# Variants of a minibinder against SdhE

The target was FAD assembly factor SdhE from Gammaproteobacteria.

Target sequence: MRELDVLLSRWLEDCWGLAPPPLQSAFEDLLGCEDDQIWDWLMGRALPPEHLSTLIEAIGQHHARASSER

Starting binder sequence: RAIINVIFVAYLIREAAANEGNEEIVDDAVGHIRRVLDRLFRAVRRHGPEARDAAYDAIAVGKRSKNAKVRKVAREVERVVDNA

All structures and binding changes were predicted by a computational model, and none was measured.

## Variant 1: p.Ile4Met + p.Ala29Tyr

Binder Ile4, in helix 1, rested against target Leu8, Phe27 and Leu31, while binder Ala29, in helix 2, had no stable contact. Upon these mutations, the complex was predicted to form more readily, and the variant became the current lead.

Met4 lay across target Asp5, Leu8, Ser9 and Leu31, and Tyr29 reached target Trp16. The added packing probably outweighed the loss of backbone hydrogen bonds from binder Ala2 and Ile3, though neither mutation could be credited alone.

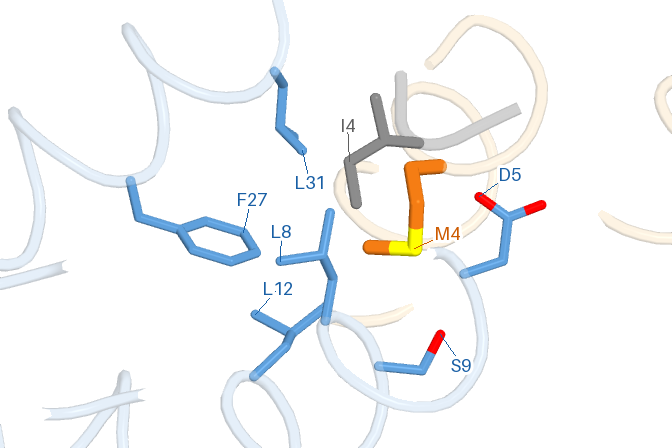
The p.Ile4Met site, with the old side chain gray, the new one orange and target residues, including Asp5, Leu8, Ser9 and Leu31, blue. Here and below, any dashes link polar atoms that lie close in one sampled model; the text follows the consensus of the predictions, so the two can differ.

## Variant 2: p.Ile7Tyr + p.Phe8Val

In binder helix 1, Ile7 only grazed target Ser9 and Leu12, whereas Phe8 nestled among target Leu12, Trp16, Phe27, Glu28 and Leu31. With both mutations included, the binder was expected to fall far short of the current lead.

The model could not place this binder reliably. Valine may have underfilled the largely hydrophobic site, or tyrosine may have crowded its edge.

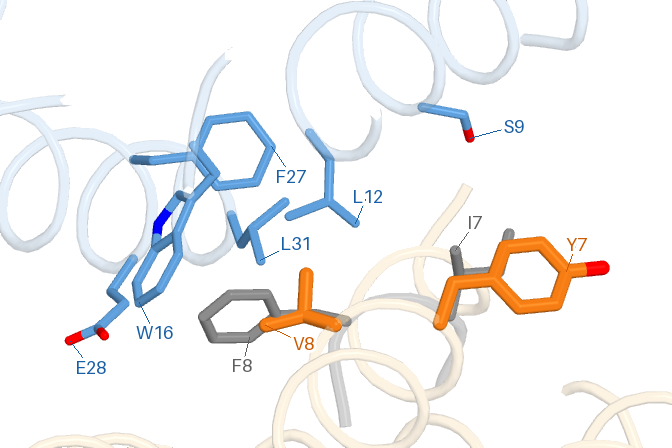
The p.Ile7Tyr + p.Phe8Val sites with target Ser9, Leu12, Trp16 and Phe27.

## Variant 3: p.Phe8Asp + p.His32Arg

Binder Phe8 filled that hydrophobic site, and His32, in helix 2, touched target Trp16 and hydrogen-bonded to target Glu28. In this model, the pair appeared to leave the binder much worse at binding.

No trustworthy binding geometry emerged. Burying a carboxylate among nonpolar side chains was a likely penalty, but the arginine's share remained unknown.

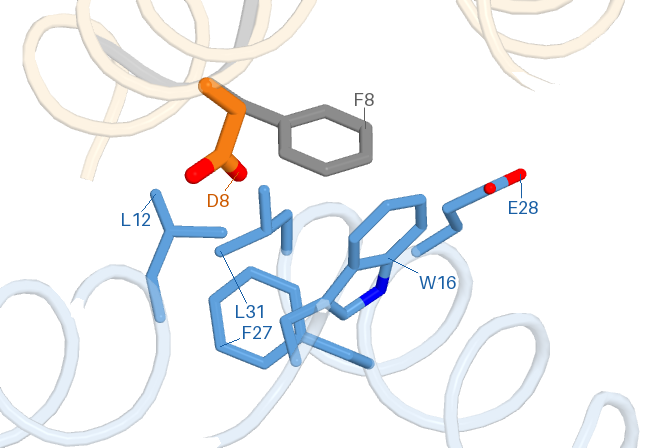
The p.Phe8Asp site, overlaid on the current lead's pose, with target Leu12, Trp16, Phe27 and Leu31.

## Variant 4: p.Met4Ser + p.Arg39Asn

Binder Met4 covered target Asp5, Leu8, Ser9 and Leu31, and Arg39, in helix 2, hydrogen-bonded to the backbone of target Glu28. Upon mutation of both, the modelled complex formed less readily.

Ser4 hydrogen-bonded to target Asp5 but gave up the packing, and Asn39 made no lasting contact. Either shortened side chain could have caused the decline.

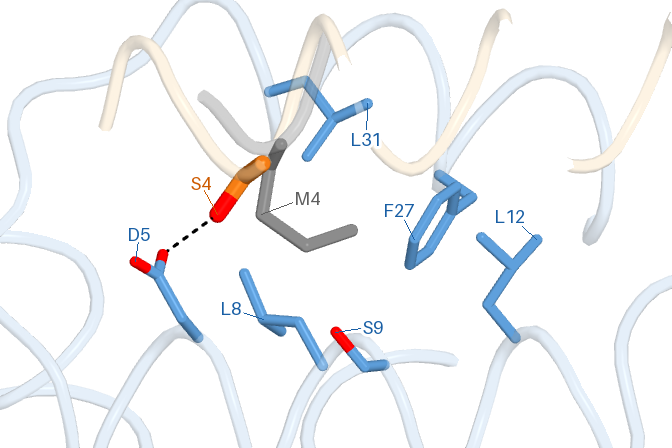
The p.Met4Ser site with target Asp5, Leu8, Ser9 and Leu31.

## Variant 5: p.Met4Tyr + p.Phe8Tyr

Binder Met4 and Phe8 sat a helical turn apart, both touching target Leu31. As long as the two tyrosines were included, the binder was predicted to underperform the current lead.

Tyr4 extended to target Leu4 and Asp35 and hydrogen-bonded to target Asp5. Tyr8 kept the phenylalanine's neighbors and added a hydrogen bond to target Glu28. These richer contacts did not explain the loss, although stripping water from the hydroxyls may have been costly.

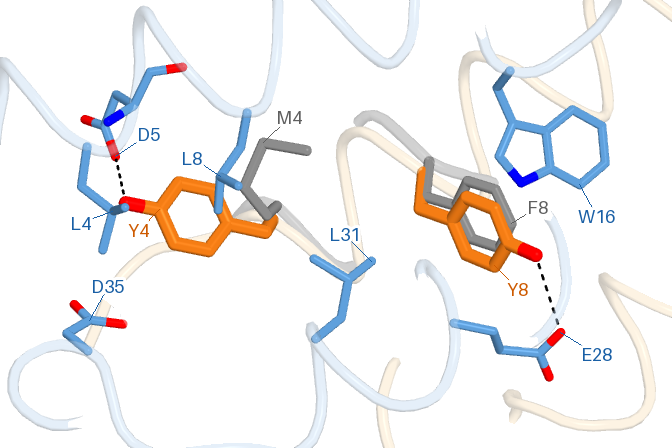
The p.Met4Tyr + p.Phe8Tyr sites with target Asp5, Trp16, Glu28 and Leu31.

## Variant 6: p.Leu12Ile

The binder's Leu12, in helix 1, leaned on target Trp16. In this model, p.Leu12Ile appeared to make the binder worse at binding.

Ile12 touched the same tryptophan, so the contacts offered no explanation. Branching closer to the backbone may have suited the helix or the local fit less well.

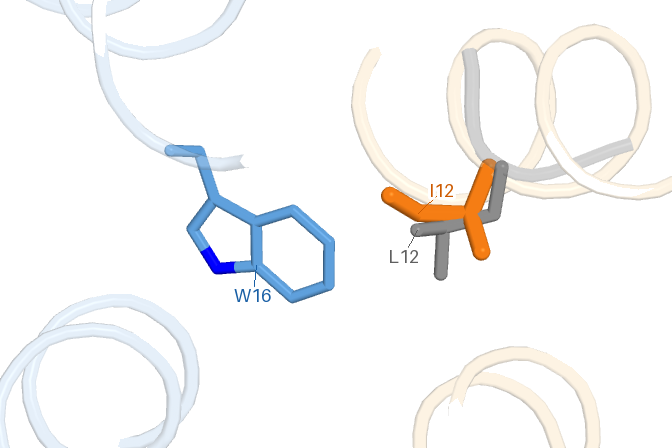
The p.Leu12Ile site with target Trp16.

## Variant 7: p.Arg1Ser

Arg1, at the binder's N-terminus, lay against target Asp35 and formed a salt bridge with it. Upon p.Arg1Ser, the complex was predicted to form far more readily, and this variant became the current lead.

Ser1 hydrogen-bonded through its backbone to target Asp5 and Asp35, and through its side chain to Asp5. Binder Asn5 also gained a hydrogen bond to the backbone of target Leu31. The smaller residue probably let the chain end settle between the aspartates, more than repaying the lost salt bridge.

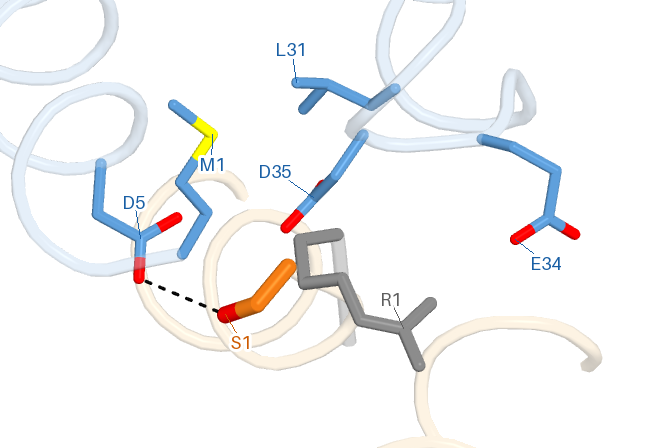
The p.Arg1Ser site with target Asp5, Leu31 and Asp35.

## Variant 8: p.Phe8Ser

Binder Phe8 still contacted target Leu12, Trp16, Phe27, Glu28 and Leu31. With serine in its place, the binder was expected to trail the current lead by a wide margin.

Ser8 only brushed target Leu12, Phe27 and Leu31, and binder Met4 lost its hold on that Leu31. This single mutation suggested that the ring both filled the hydrophobic site and supported neighboring packing.

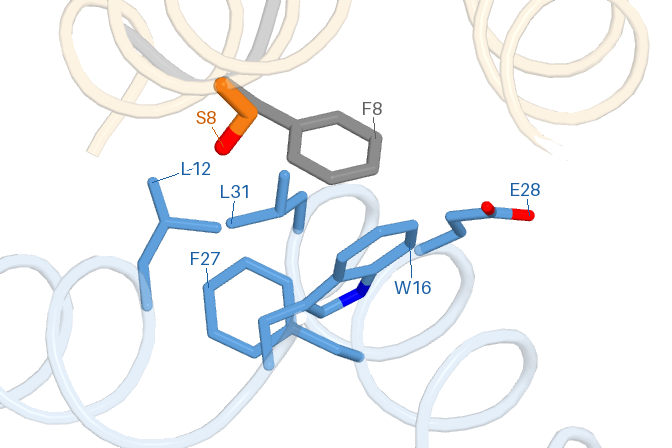
The p.Phe8Ser site with target Leu12, Trp16, Phe27 and Leu31.

## Variant 9: p.Tyr11His

Binder Tyr11, in helix 1, rested on target Leu12 and Trp16. In this model, p.Tyr11His appeared to leave binding no better or worse, and the current lead was retained.

His11 touched target Leu12 and Glu13, while binder His32 gained packing against target Glu28. One set of contacts seemed to have been traded for a comparable one.

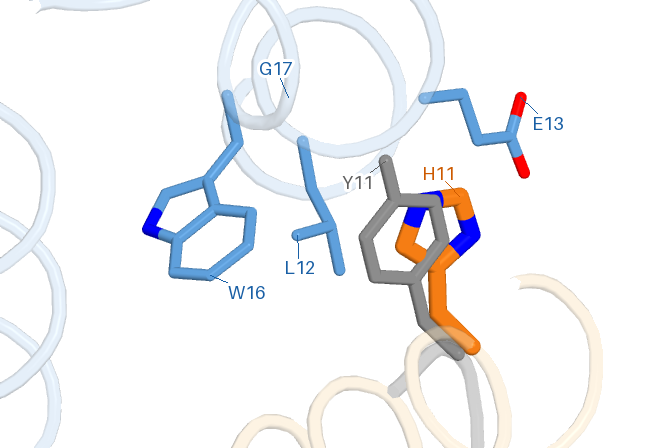
The p.Tyr11His site with target Leu12, Glu13 and Trp16.

## Variant 10: p.Met4Ala

Binder Met4 lay against target Asp5, Leu8 and Leu31. Upon its truncation to alanine, the modelled complex formed much less readily.

Ala4 scarcely reached the two leucines. Binder Ser1 lost its backbone hydrogen bond to target Asp5 and found new bonds to target Leu31, Cys33 and Asp35. These apparently could not replace the methionine's buried nonpolar surface.

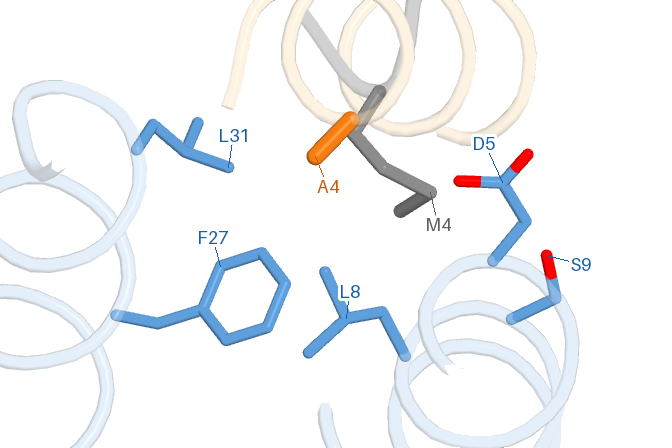
The p.Met4Ala site with target Asp5, Leu8 and Leu31.

## Variant 11: p.Tyr11His + p.Asp28Arg

Binder Tyr11 contacted target Leu12 and Trp16, and Asp28, in helix 2, only skimmed target Gln24. With both mutations included, the binder was predicted to outbind the current lead, which it replaced.

His11 kept both packing partners and hydrogen-bonded to the backbone of target Leu12. Arg28 lay against target Pro21 and hydrogen-bonded to target Gln24, while binder Tyr29 gained hydrogen bonds to target Trp16 and Gln24. Because p.Tyr11His alone had been neutral, the gain probably came from arginine's reach, alone or together with the histidine.

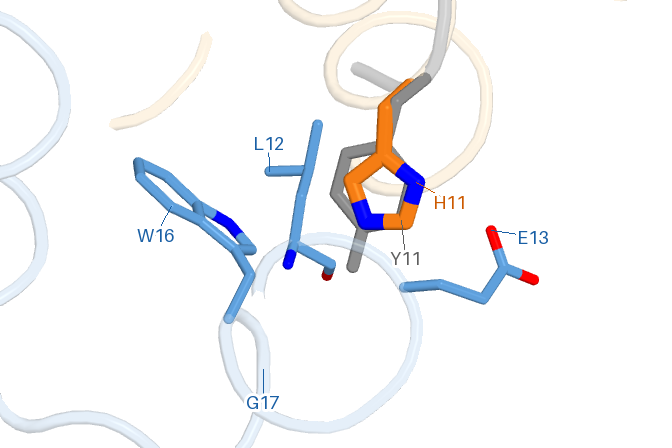
The p.Tyr11His site with target Leu12, Glu13, Trp16 and Gly17.

## Variant 12: p.Arg28Ile + p.Tyr29Lys

Binder Arg28 engaged target Pro21 and Gln24, and Tyr29 engaged target Trp16 and Gln24. In this model, replacing both appeared to leave the binder far worse at binding.

Ile28 made no persistent contact, and Lys29 kept only the packing against target Trp16. Binder His11 also lost its hydrogen bond and its tryptophan contact. Dismantling the polar network around target Gln24 was a plausible cause.

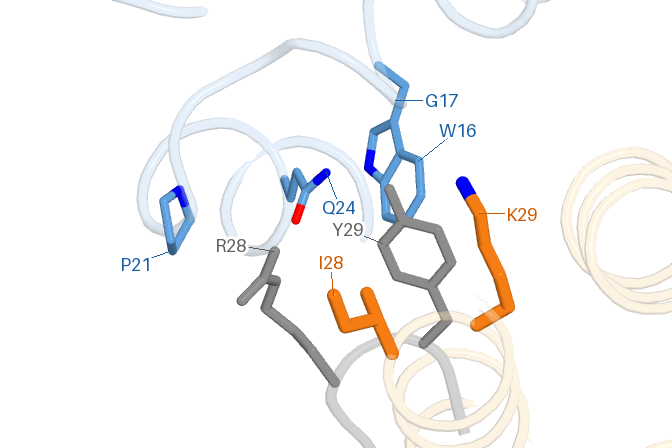
The p.Arg28Ile + p.Tyr29Lys sites with target Trp16, Pro21 and Gln24.

## Variant 13: p.Arg28Lys

Binder Arg28 spanned target Pro21 and Gln24. Upon p.Arg28Lys, the complex was predicted to form less readily.

Lys28 still hydrogen-bonded to the glutamine but missed the proline, and binder His11 and Tyr29 lost hydrogen bonds to target Leu12 and Trp16, respectively. Positive charge alone seemed insufficient, and arginine's broad, flat guanidinium group probably fitted this surface better.

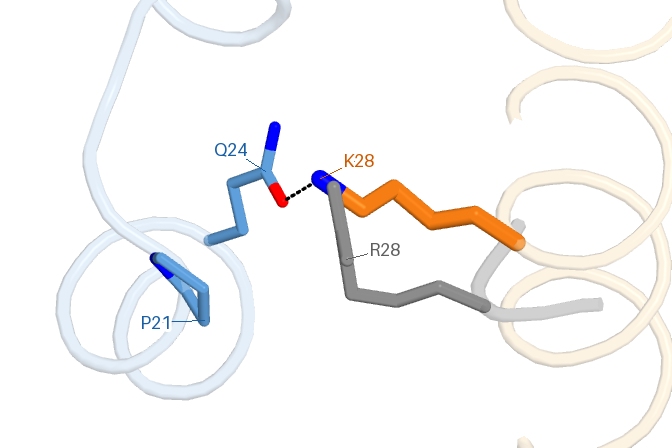
The p.Arg28Lys site with target Pro21 and Gln24.

## Variant 14: p.Tyr29Asn

Binder Tyr29 rested on target Trp16 and hydrogen-bonded to it and to target Gln24. With asparagine there, the binder was expected to track the current lead closely, and the mutation was not kept.

Asn29 retained a hydrogen bond to the tryptophan, and binder Glu15 gained another. That may have offset the loss of the ring.

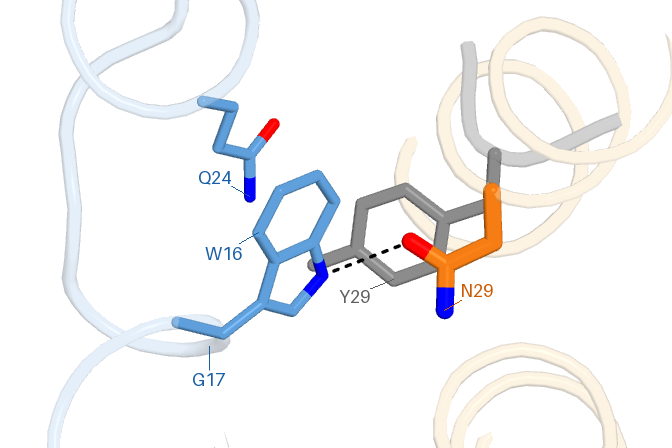
The p.Tyr29Asn site with target Trp16, Gly17 and Gln24.

## Variant 15: p.Ile7Ser + p.Arg28Gln

Binder Ile7 lightly touched target Ser9 and Leu12, while Arg28 held target Pro21 and Gln24. In this model, the two mutations appeared to weaken binding greatly.

Ser7 and Gln28 made only glancing contacts, with target Leu12 and Pro21, respectively. Binder Ser1, His11 and Tyr29 each lost an interaction too. Removing the arginine probably contributed, but serine could also have destabilized helix 1.

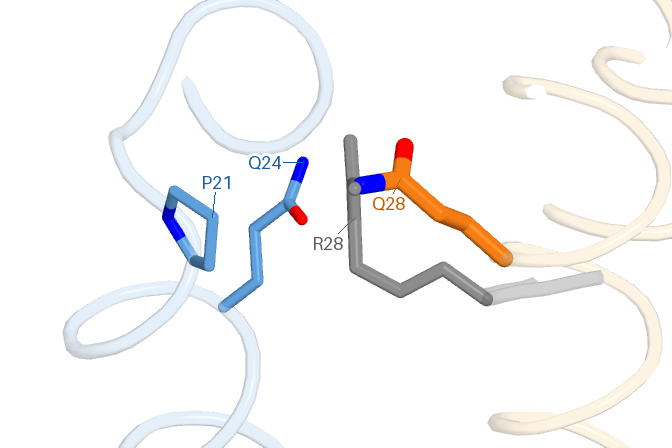
The p.Arg28Gln site with target Pro21 and Gln24.

## Variant 16: p.Arg64Gly

Binder Arg64, in helix 3, had no regular partner on the target. Upon p.Arg64Gly, the modelled complex formed about as readily, and the current lead stayed.

Gly64 likewise made no contact, although binder Tyr29 lost its hydrogen bond to target Gln24. The position was probably too remote to matter much.

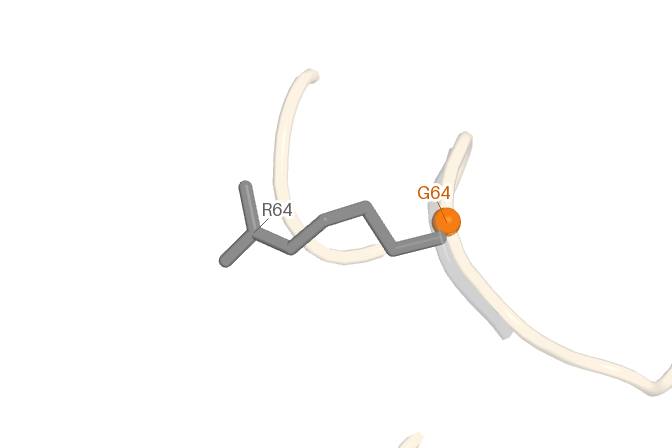
The p.Arg64Gly site, with no target residue near enough to be drawn.

## Variant 17: p.Arg28Glu + p.His32Lys

Binder Arg28 contacted target Pro21 and Gln24, while His32 sat against target Trp16, Gln24 and Ser25 and hydrogen-bonded to target Glu28. As long as both mutations were present, the binder was predicted to underperform the current lead severely.

The binder's new Glu28 hardly reached target Gln24. Lys32 kept the tryptophan contact and formed a salt bridge with target Glu28, but binder Met4, His11 and Tyr29 all lost interactions. The new ion pair apparently could not compensate for the wider loosening.

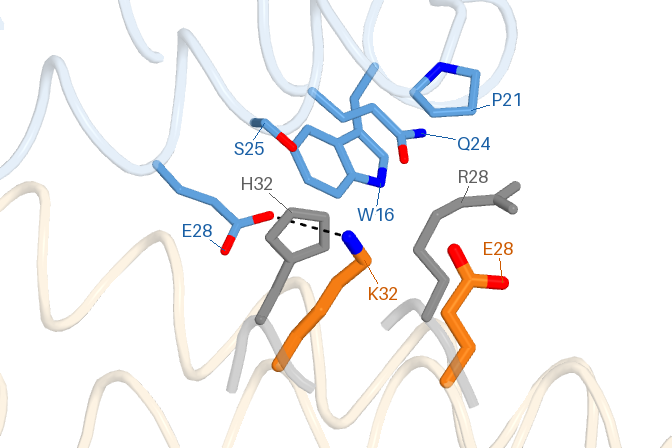
The p.Arg28Glu + p.His32Lys sites with target Trp16, Pro21, Gln24 and Glu28.

## Variant 18: p.Asn22Asp + p.Arg64Gly

Neither binder Asn22, in a loop, nor Arg64 consistently touched the target. In this model, the pair appeared to leave binding essentially unchanged, and it was not carried forward.

Both new residues stayed off the interface. Binder Tyr29 again lost its hydrogen bond to target Gln24, suggesting that this bond was dispensable.

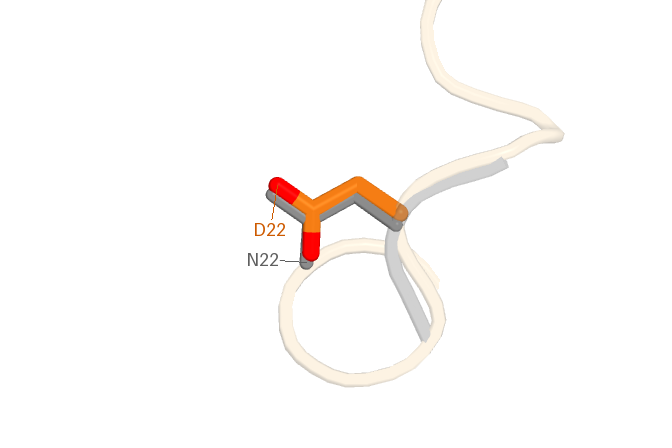
The p.Asn22Asp site, with no target residue close enough to show.

## Variant 19: p.Met4Phe + p.Phe8Tyr

Binder Met4 covered target Asp5, Leu8, Ser9 and Leu31, next to Phe8 in its hydrophobic site. Upon these mutations, the complex was predicted to form far less readily.

Phe4 additionally reached target Leu12 and Phe27, and Tyr8 kept the old ring's partners. However, binder Arg28 lost target Pro21 and Gln24, and binder His11 lost target Trp16. The extra bulk may have shifted the binder, though the responsible mutation was not isolated.

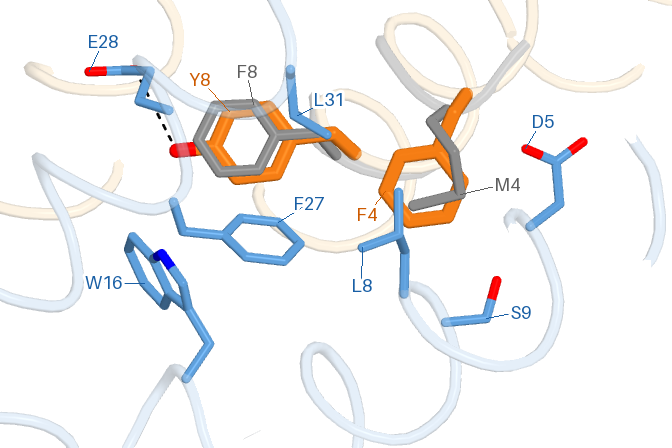
The p.Met4Phe + p.Phe8Tyr sites with target Leu8, Trp16, Phe27 and Leu31.

## Final design

Variant 11 was the best overall, carrying p.Arg1Ser + p.Ile4Met + p.Tyr11His + p.Asp28Arg + p.Ala29Tyr. Its interface was modelled with confidence, and it was predicted to bind far better than the starting design.

Final sequence: SAIMNVIFVAHLIREAAANEGNEEIVDRYVGHIRRVLDRLFRAVRRHGPEARDAAYDAIAVGKRSKNAKVRKVAREVERVVDNA

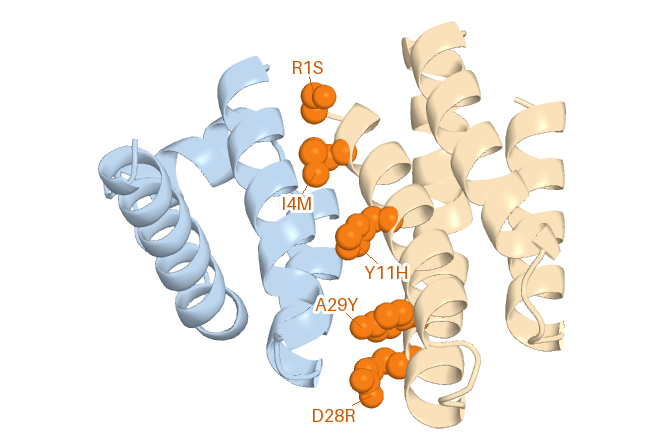
The whole final complex, with the target pale blue, the binder pale orange and side chains that differ from the start as orange spheres.

## What the predictions favored

The predictions favored a hydrophobic core on binder helix 1, with Phe8 among target Leu12, Trp16, Phe27 and Leu31, and a long, flexible Met4 over target Leu8 and Leu31. At binder position 12, leucine suited target Trp16 better than isoleucine.

Polar contacts flanked this core. Serine was much preferred to arginine at binder position 1, beside target Asp5 and Asp35, while arginine fared best at position 28, against target Pro21 and Gln24. Binder His32, Arg35 and Arg39 all engaged target Glu28, although none was tested alone. Binder position 11 accepted tyrosine or histidine, position 29 accepted tyrosine or asparagine, and the mutations at 22 and 64 made little difference.

The predictions argued against small or polar residues at binder positions 4 and 8, against enlarging both together, and against replacing Arg28, even with lysine. An added hydrogen bond or salt bridge did not rescue predicted binding when the core packing was lost.